Antibody replacements against a colicin transporter

The target was a colicin transporter from Morganellaceae, possibly just one domain of it: MSTNGFTYNDIFDNSNVFFEKNGSSVMVLTSNAAIEVCQEATARNLWILGVDGGYWQNPGFKIDGNTSWSRKTKLFNENKLSENNQLAIENIVSDTADGYTAFLVTISD

The starting antibody Fv, numbered sequentially along each chain (H: for heavy, L: for light, with target residues unprefixed): VH: QVQLVQSGAEVKKPGASVKLSCKASGYTFGRYLHNWVRQAPGQGLEWIGRINARYDITSYAQKFQGRATLTADESTSTAYMELSSLRSEDTAVYFCARSHILSPSRGLDYWGQGTLVTVSS VL: DIQMTQSPSSLSASVGDRVTITCRASQSFSNNLNWYQQKPGKAPKLLIYAVSSLQSGVPSRFSGSGSGTDFTLTISSLQPEDFATYYCQQKYGKHTTFGQGTKVEIK

Computed backbone of the complex, before any changes:
Amino acid sequence: MSTNGFTYNDIFDNSNVFFEKNGSSVMVLTSNAAIEVCQEATARNLWILGVDGGYWQNPGFKIDGNTSWSRKTKLFNENKLSENNQLAIENIVSDTADGYTAFLVTISD
Amino acid sequence: QVQLVQSGAEVKKPGASVKLSCKASGYTFGRYLHNWVRQAPGQGLEWIGRINARYDITSYAQKFQGRATLTADESTSTAYMELSSLRSEDTAVYFCARSHILSPSRGLDYWGQGTLVTVSS
Amino acid sequence: DIQMTQSPSSLSASVGDRVTITCRASQSFSNNLNWYQQKPGKAPKLLIYAVSSLQSGVPSRFSGSGSGTDFTLTISSLQPEDFATYYCQQKYGKHTTFGQGTKVEIK
């Protein structure tokens, strides 16, 4: 199942299907679901490569490129996966406080 | 006591750059966003941008994108704003002000005293 | 960026008057509208946040109201220390915009 498993009408409020259905970069997640994905990624020894935030318009996702977050090069070079993924979580929390309602999360293979 | 103390007045020629500082005390620096706002003589308030020092996240008003650079040093509790390619219309008082990272909608609750930057030939 | 328009640009009033200042946003956002007071030569001071919440230490004669795109700051009985310029501020996402200001002068 590829990106065709996700539609304009879908936002997910938990991480249950993210890994099962290859949600990386395409599954629209609530704040809580995005945080859960980052936590589970750490448990699976997977890097968070990127986070993009925006607004869920019900239906549809309006991305705000000003929210774009990427894996920290220094932490990657030092093999500090858990610290990198924690920064991704804190970015999502900060953006949620700014009023963003939906997120895309990109993970490593 | 919460305090934001800004660097002293600057006089610059057109085309130069200026870097202003804002030293914070009385609170945990990394729990707050540090905003920069300017006010030209006789004019209103103009937001330049803000920085989240803990995660190195910046946001700029469109007018200042590419000219303003916000940085911060959490270890010294100091925020910085650099403005390049100065013009006479950049003459203004520049303020730093804080907002809470988890409640940014609660506004700019503490402000520095302001720094006058004068740009003249 | 959002445009914020205040009305009036200036007004003259007497001590004891009820003063009303309006702020209109070019787009509707959540209730992230704040009000500031600024006296000459001083930094602005936060008065009201989240449309109607009074900042600590601000007198109760100040109140805020509104929703959508239209917001109001009211001073129920103007005092001598209230002669100042007032600014609204709308926050939207990671950005913010101030209104152009309203100067309140003594009549």

All structures and binding outcomes here are predictions, with no measured affinities behind them.

1. With asparagine in place of H:Ile57, in CDR-H2, predicted affinity increased. Isoleucine had rested against Asn91, whereas asparagine only brushed Asn66 and Ser68. Elsewhere, H:Arg54 gained a salt bridge to Glu90, H:Tyr55 reached Asn91 and H:Ile101 settled against Ser94, so the benefit may have come through these other residues. This candidate became the current lead.

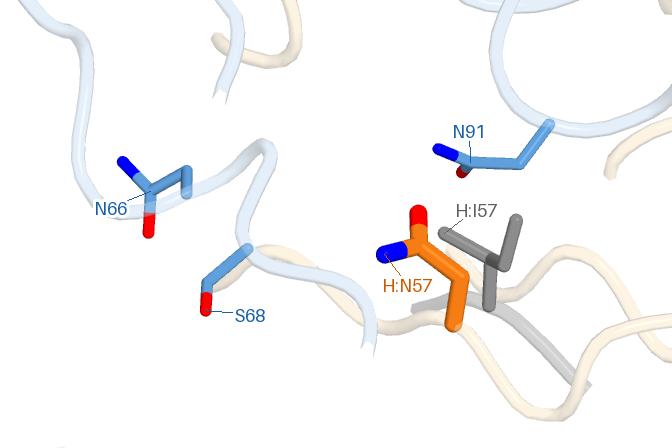
Asparagine in place of H:Ile57 near Asn66, Ser68 and Asn91, with the old side chain gray, the new one orange and target residues blue. The close-ups each come from a single predicted structure, whose polar contacts are dashed; the text follows the consensus of the predictions, so the two can differ.

2. Valine in place of H:Thr58, next along the loop, left predicted affinity essentially unchanged. Threonine had only grazed Asn66, and valine made no lasting contact, suggesting that the hydroxyl contributed little. The replacement was not kept.

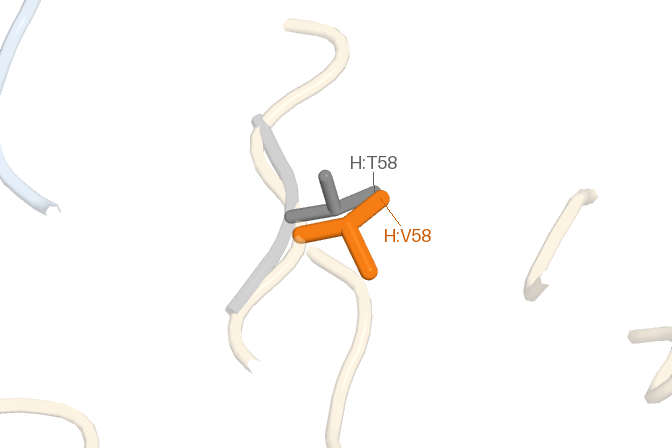
Valine in place of H:Thr58, with no target residue close enough to draw.

3. Isoleucine in place of L:His95, in CDR-L3, had a positive predicted effect. Histidine had hydrogen-bonded to Asn66, which isoleucine scarcely reached, so the contacts did not explain the gain. The replacement joined H:Asn57 in the current lead.

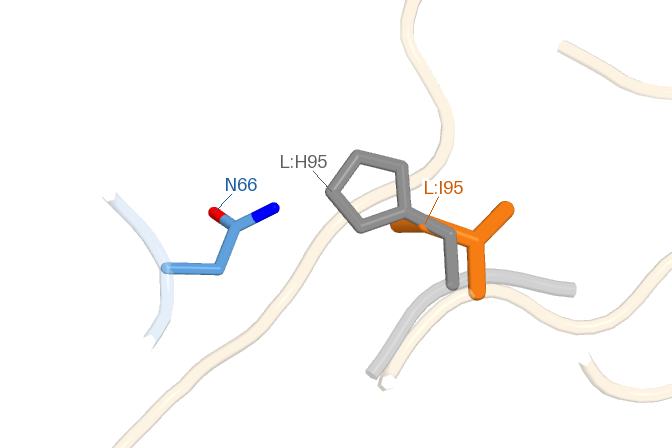
Isoleucine in place of L:His95, beside Asn66.

4. Predicted affinity decreased sharply with histidine in place of L:Gly93. Glycine had lain in light contact with the target's Tyr55, Asp98 and Tyr100, and the candidate had no reliable modelled pose. A ring may have crowded this spot, or CDR-L3 may have needed glycine's backbone freedom. Glycine stayed.

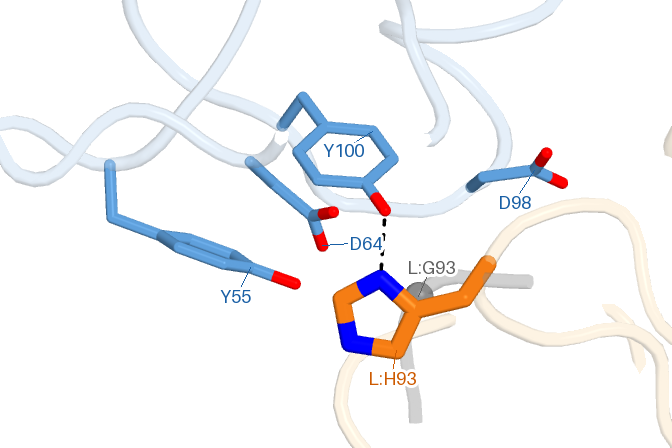
Histidine in place of L:Gly93, with the target's Tyr55, Asp64, Asp98 and Tyr100.

5. For tyrosine in place of H:Ser59, the predicted effect was strongly negative. The small CDR-H2 serine had just skimmed Asn66, and with tyrosine the antibody could not be placed with confidence. Lack of room for an aromatic ring was a plausible cause, and serine was retained.

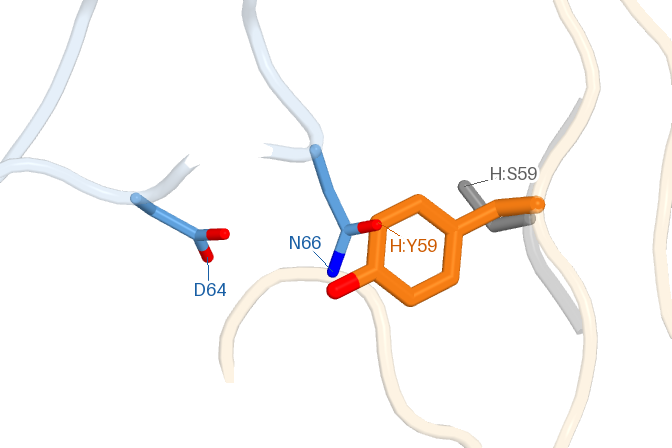
Tyrosine in place of H:Ser59, laid onto the earlier design's pose near Asp64 and Asn66.

6. Histidine in place of L:Lys94 brought a large decrease in predicted affinity. This CDR-L3 lysine had lain against Asn66, Thr67 and Tyr100, formed a salt bridge with Asp95 and hydrogen-bonded to Tyr100 through its backbone. The candidate gave no dependable pose. Shorter and mostly uncharged, histidine probably could not supply lysine's reach or charge, and it was dropped.

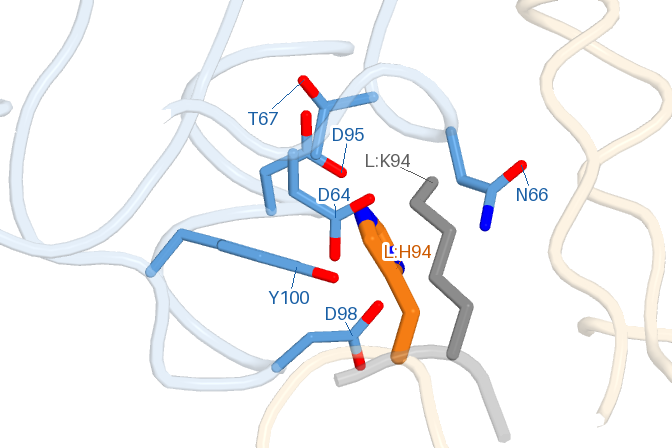
Histidine in place of L:Lys94, among Asp64, Asn66, Thr67, Asp95, Asp98 and Tyr100.

7. Arginine in place of H:Tyr55, in CDR-H2, made little difference to predicted affinity. Tyrosine had covered the helix residues Leu87, Glu90 and Asn91 and hydrogen-bonded to Glu90. Arginine merely leaned on Glu90, and H:Arg54 lost its salt bridge there. The ring thus seemed dispensable, but extra positive charge offered no net benefit, and the current lead stood.

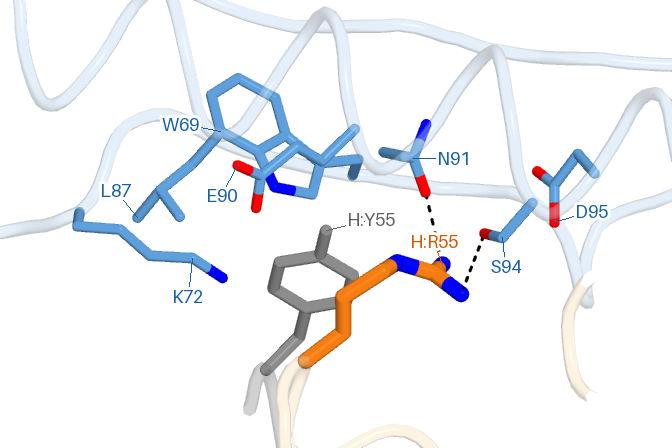
Arginine in place of H:Tyr55, with surrounding target residues including Leu87, Glu90 and Asn91.

8. With valine in place of L:Lys94, the predicted effect was heavily negative. No trustworthy pose emerged to compare with lysine's contacts along Asn66, Thr67 and Tyr100. A short, nonpolar branch cannot form a salt bridge with Asp95, which likely contributed. Lysine remained.

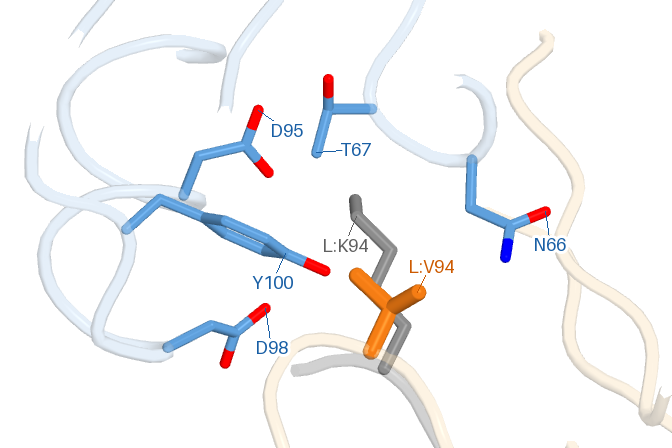
Valine in place of L:Lys94, near Asn66, Thr67, Asp95, Asp98 and Tyr100.

9. Valine in place of H:Tyr55 increased predicted affinity substantially. It kept contact with Glu90 and Asn91 while giving up tyrosine's hydrogen bond and its contact with Leu87. Across the interface, L:Lys94 gained a salt bridge to Asp98. A compact side chain may have let the helix sit better than either bulky tyrosine or long arginine allowed. The candidate became the current lead, carrying H:Asn57 and L:Ile95 with it.

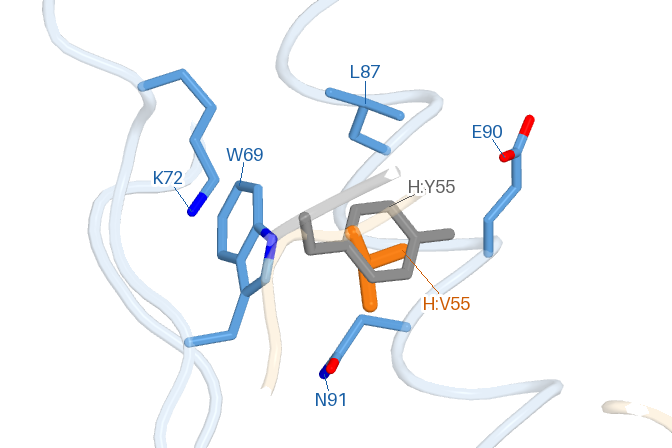
Valine in place of H:Tyr55, with Trp69, Lys72, Leu87, Glu90 and Asn91.

10. Predicted affinity decreased with glutamine in place of L:Lys94. Glutamine preserved contact with Asn66 and Tyr100, including the backbone bond, but offered only a hydrogen bond to Asp95 where lysine had paired with both Asp95 and Asp98. H:Arg50 and H:Pro104 also lost hold of Asp98, and L:Lys91 lost its hydrogen bond to that residue's backbone. New bonds from H:Asn52 to Ser94 and from the H:Val55 backbone to Trp69 apparently did not compensate, so lysine was kept.

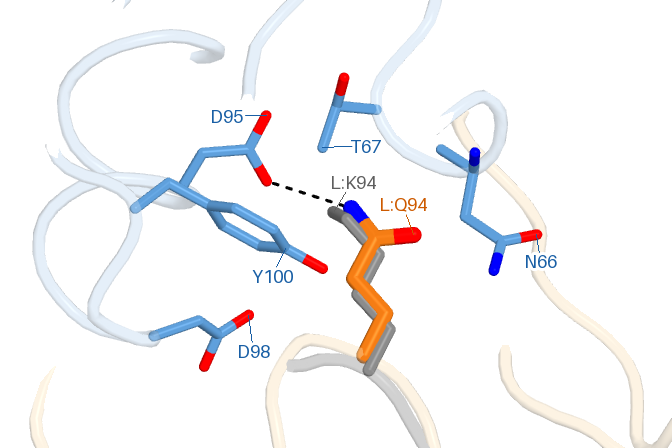
Glutamine in place of L:Lys94, facing Asn66, Thr67, Asp95, Asp98 and Tyr100.

11. Leucine in place of L:Lys94 had a large negative predicted effect. It fitted against Asn66, Thr67, Asp98 and Tyr100 and kept the backbone bond, but lysine's salt bridges vanished. So did the H:Arg50 salt bridge and the L:Lys91 hydrogen bond to Asp98, although H:Val55 and H:Asn57 found new contacts at Trp69 and Ser68, respectively. Filling the space seemed insufficient without a positive charge, and the current lead held.

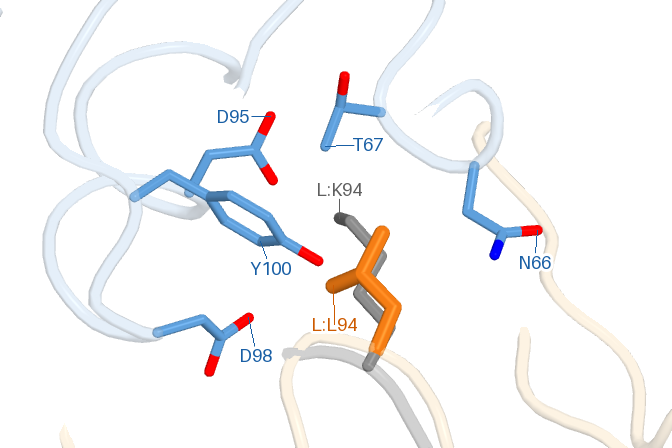
Leucine in place of L:Lys94, alongside Asn66, Thr67, Asp95, Asp98 and Tyr100.

12. Glutamate in place of H:Arg54 decreased predicted affinity. The CDR-H2 arginine had rested on Leu87 and formed a salt bridge with Glu90. Glutamate instead put a negative charge close to Glu90, probably turning attraction into repulsion. Arginine stayed.

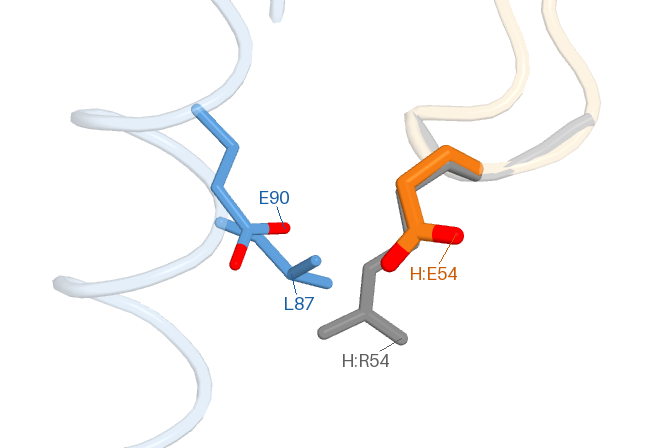
Glutamate in place of H:Arg54, near Leu87 and Glu90.

13. The predicted effect of glycine in place of L:Ile95 was negative. Isoleucine had made only glancing contact with Asn66, and glycine had no consistent contact at all. Since isoleucine had also outdone the hydrogen-bonding histidine, its branched side chain may have helped by steadying CDR-L3. It was retained.

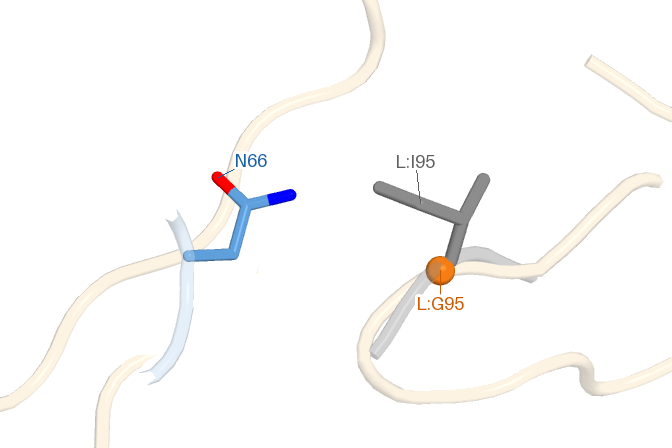
Glycine in place of L:Ile95, beside Asn66.

14. With aspartate in place of H:Asn52, predicted affinity decreased steeply. The CDR-H2 asparagine had been at the edge of contact with Ser94, and the candidate's pose was too uncertain to interpret. The two side chains are similar in size, so the likelier problem was negative charge near a helix bearing Glu90, Asp95 and Asp98. The replacement was discarded.

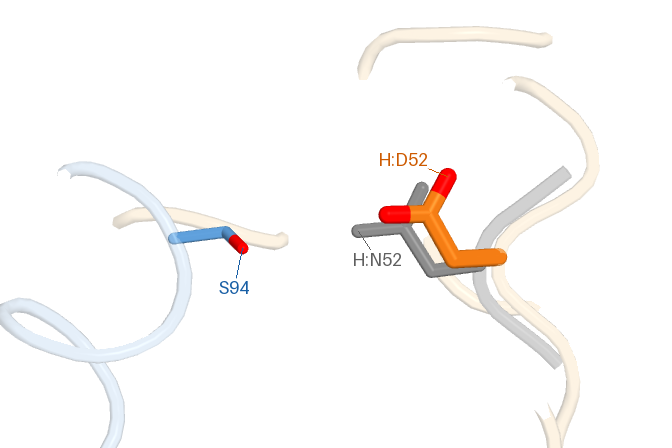
Aspartate in place of H:Asn52, laid onto the earlier design's pose near Ser94.

15. Valine in place of H:Ile101, in CDR-H3, was about neutral for predicted affinity. Both branched side chains sat against Ser94, suggesting that isoleucine's extra carbon added little. The current lead kept isoleucine.

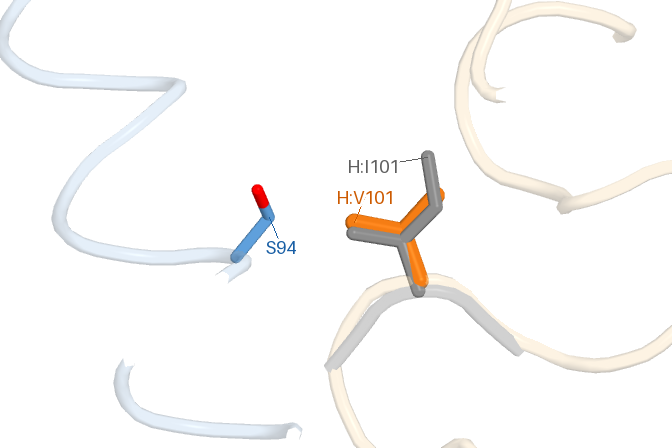
Valine in place of H:Ile101, next to Ser94.

16. Tyrosine in place of H:Arg50, in CDR-H2, decreased predicted affinity. Arginine's salt bridge with Asp98 gave way to a faint touch, H:Pro104 lost contact with Asp98, and L:Lys91 lost its hydrogen bond to that residue's backbone. H:Leu102 gained contact with Val93, but this apparently could not offset the loosening around Asp98. Arginine was kept.

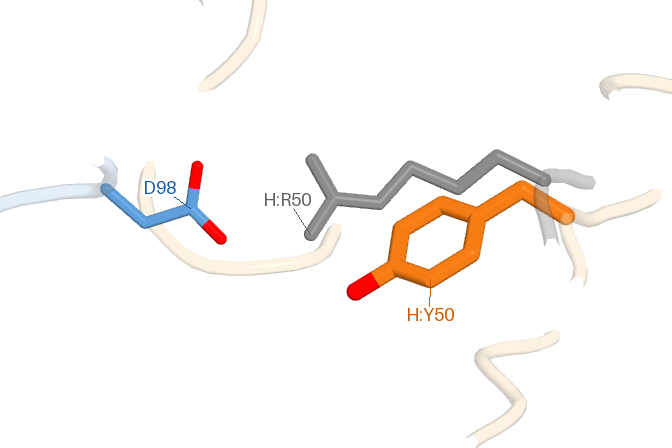
Tyrosine in place of H:Arg50, near Asp98.

The best design overall was candidate 9, with asparagine in place of H:Ile57, isoleucine in place of L:His95 and valine in place of H:Tyr55. Its predicted affinity was far above that of the starting antibody, and its interface was modelled with confidence.

Its sequence was: VH: QVQLVQSGAEVKKPGASVKLSCKASGYTFGRYLHNWVRQAPGQGLEWIGRINARVDNTSYAQKFQGRATLTADESTSTAYMELSSLRSEDTAVYFCARSHILSPSRGLDYWGQGTLVTVSS VL: DIQMTQSPSSLSASVGDRVTITCRASQSFSNNLNWYQQKPGKAPKLLIYAVSSLQSGVPSRFSGSGSGTDFTLTISSLQPEDFATYYCQQKYGKITTFGQGTKVEIK

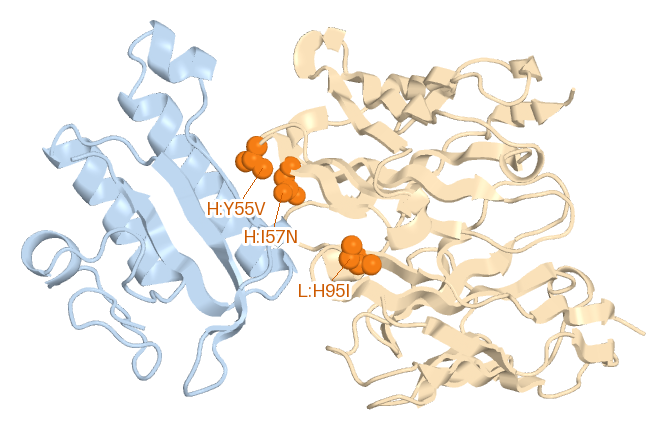
The whole final complex, with the target pale blue, the antibody pale orange and side chains that differ from the start shown as orange spheres.

Above all, the predictions favored long, positively charged side chains facing the target's acidic helix. L:Lys94 paired with Asp95 and Asp98 while lying against Asn66, Thr67 and Tyr100, and no replacement tried there matched it. H:Arg50 paired with Asp98, as did the untested L:Lys91, and H:Arg54 paired with Glu90.

Around those charges, the predictions favored modest side chains: valine at H:55 against Glu90 and Asn91, isoleucine or valine at H:101 against Ser94, and isoleucine at L:95. Asparagine suited H:57, where it hydrogen-bonded to the Asn66 backbone in the final model, and the unchanged H:Pro104 covered Ala97 and Asp98. The changes to avoid, by these predictions, were removing the positive charge at H:50 or L:94, adding negative charge at H:52 or H:54, putting rings at the small H:59 and L:93 positions, and trimming L:95 to glycine.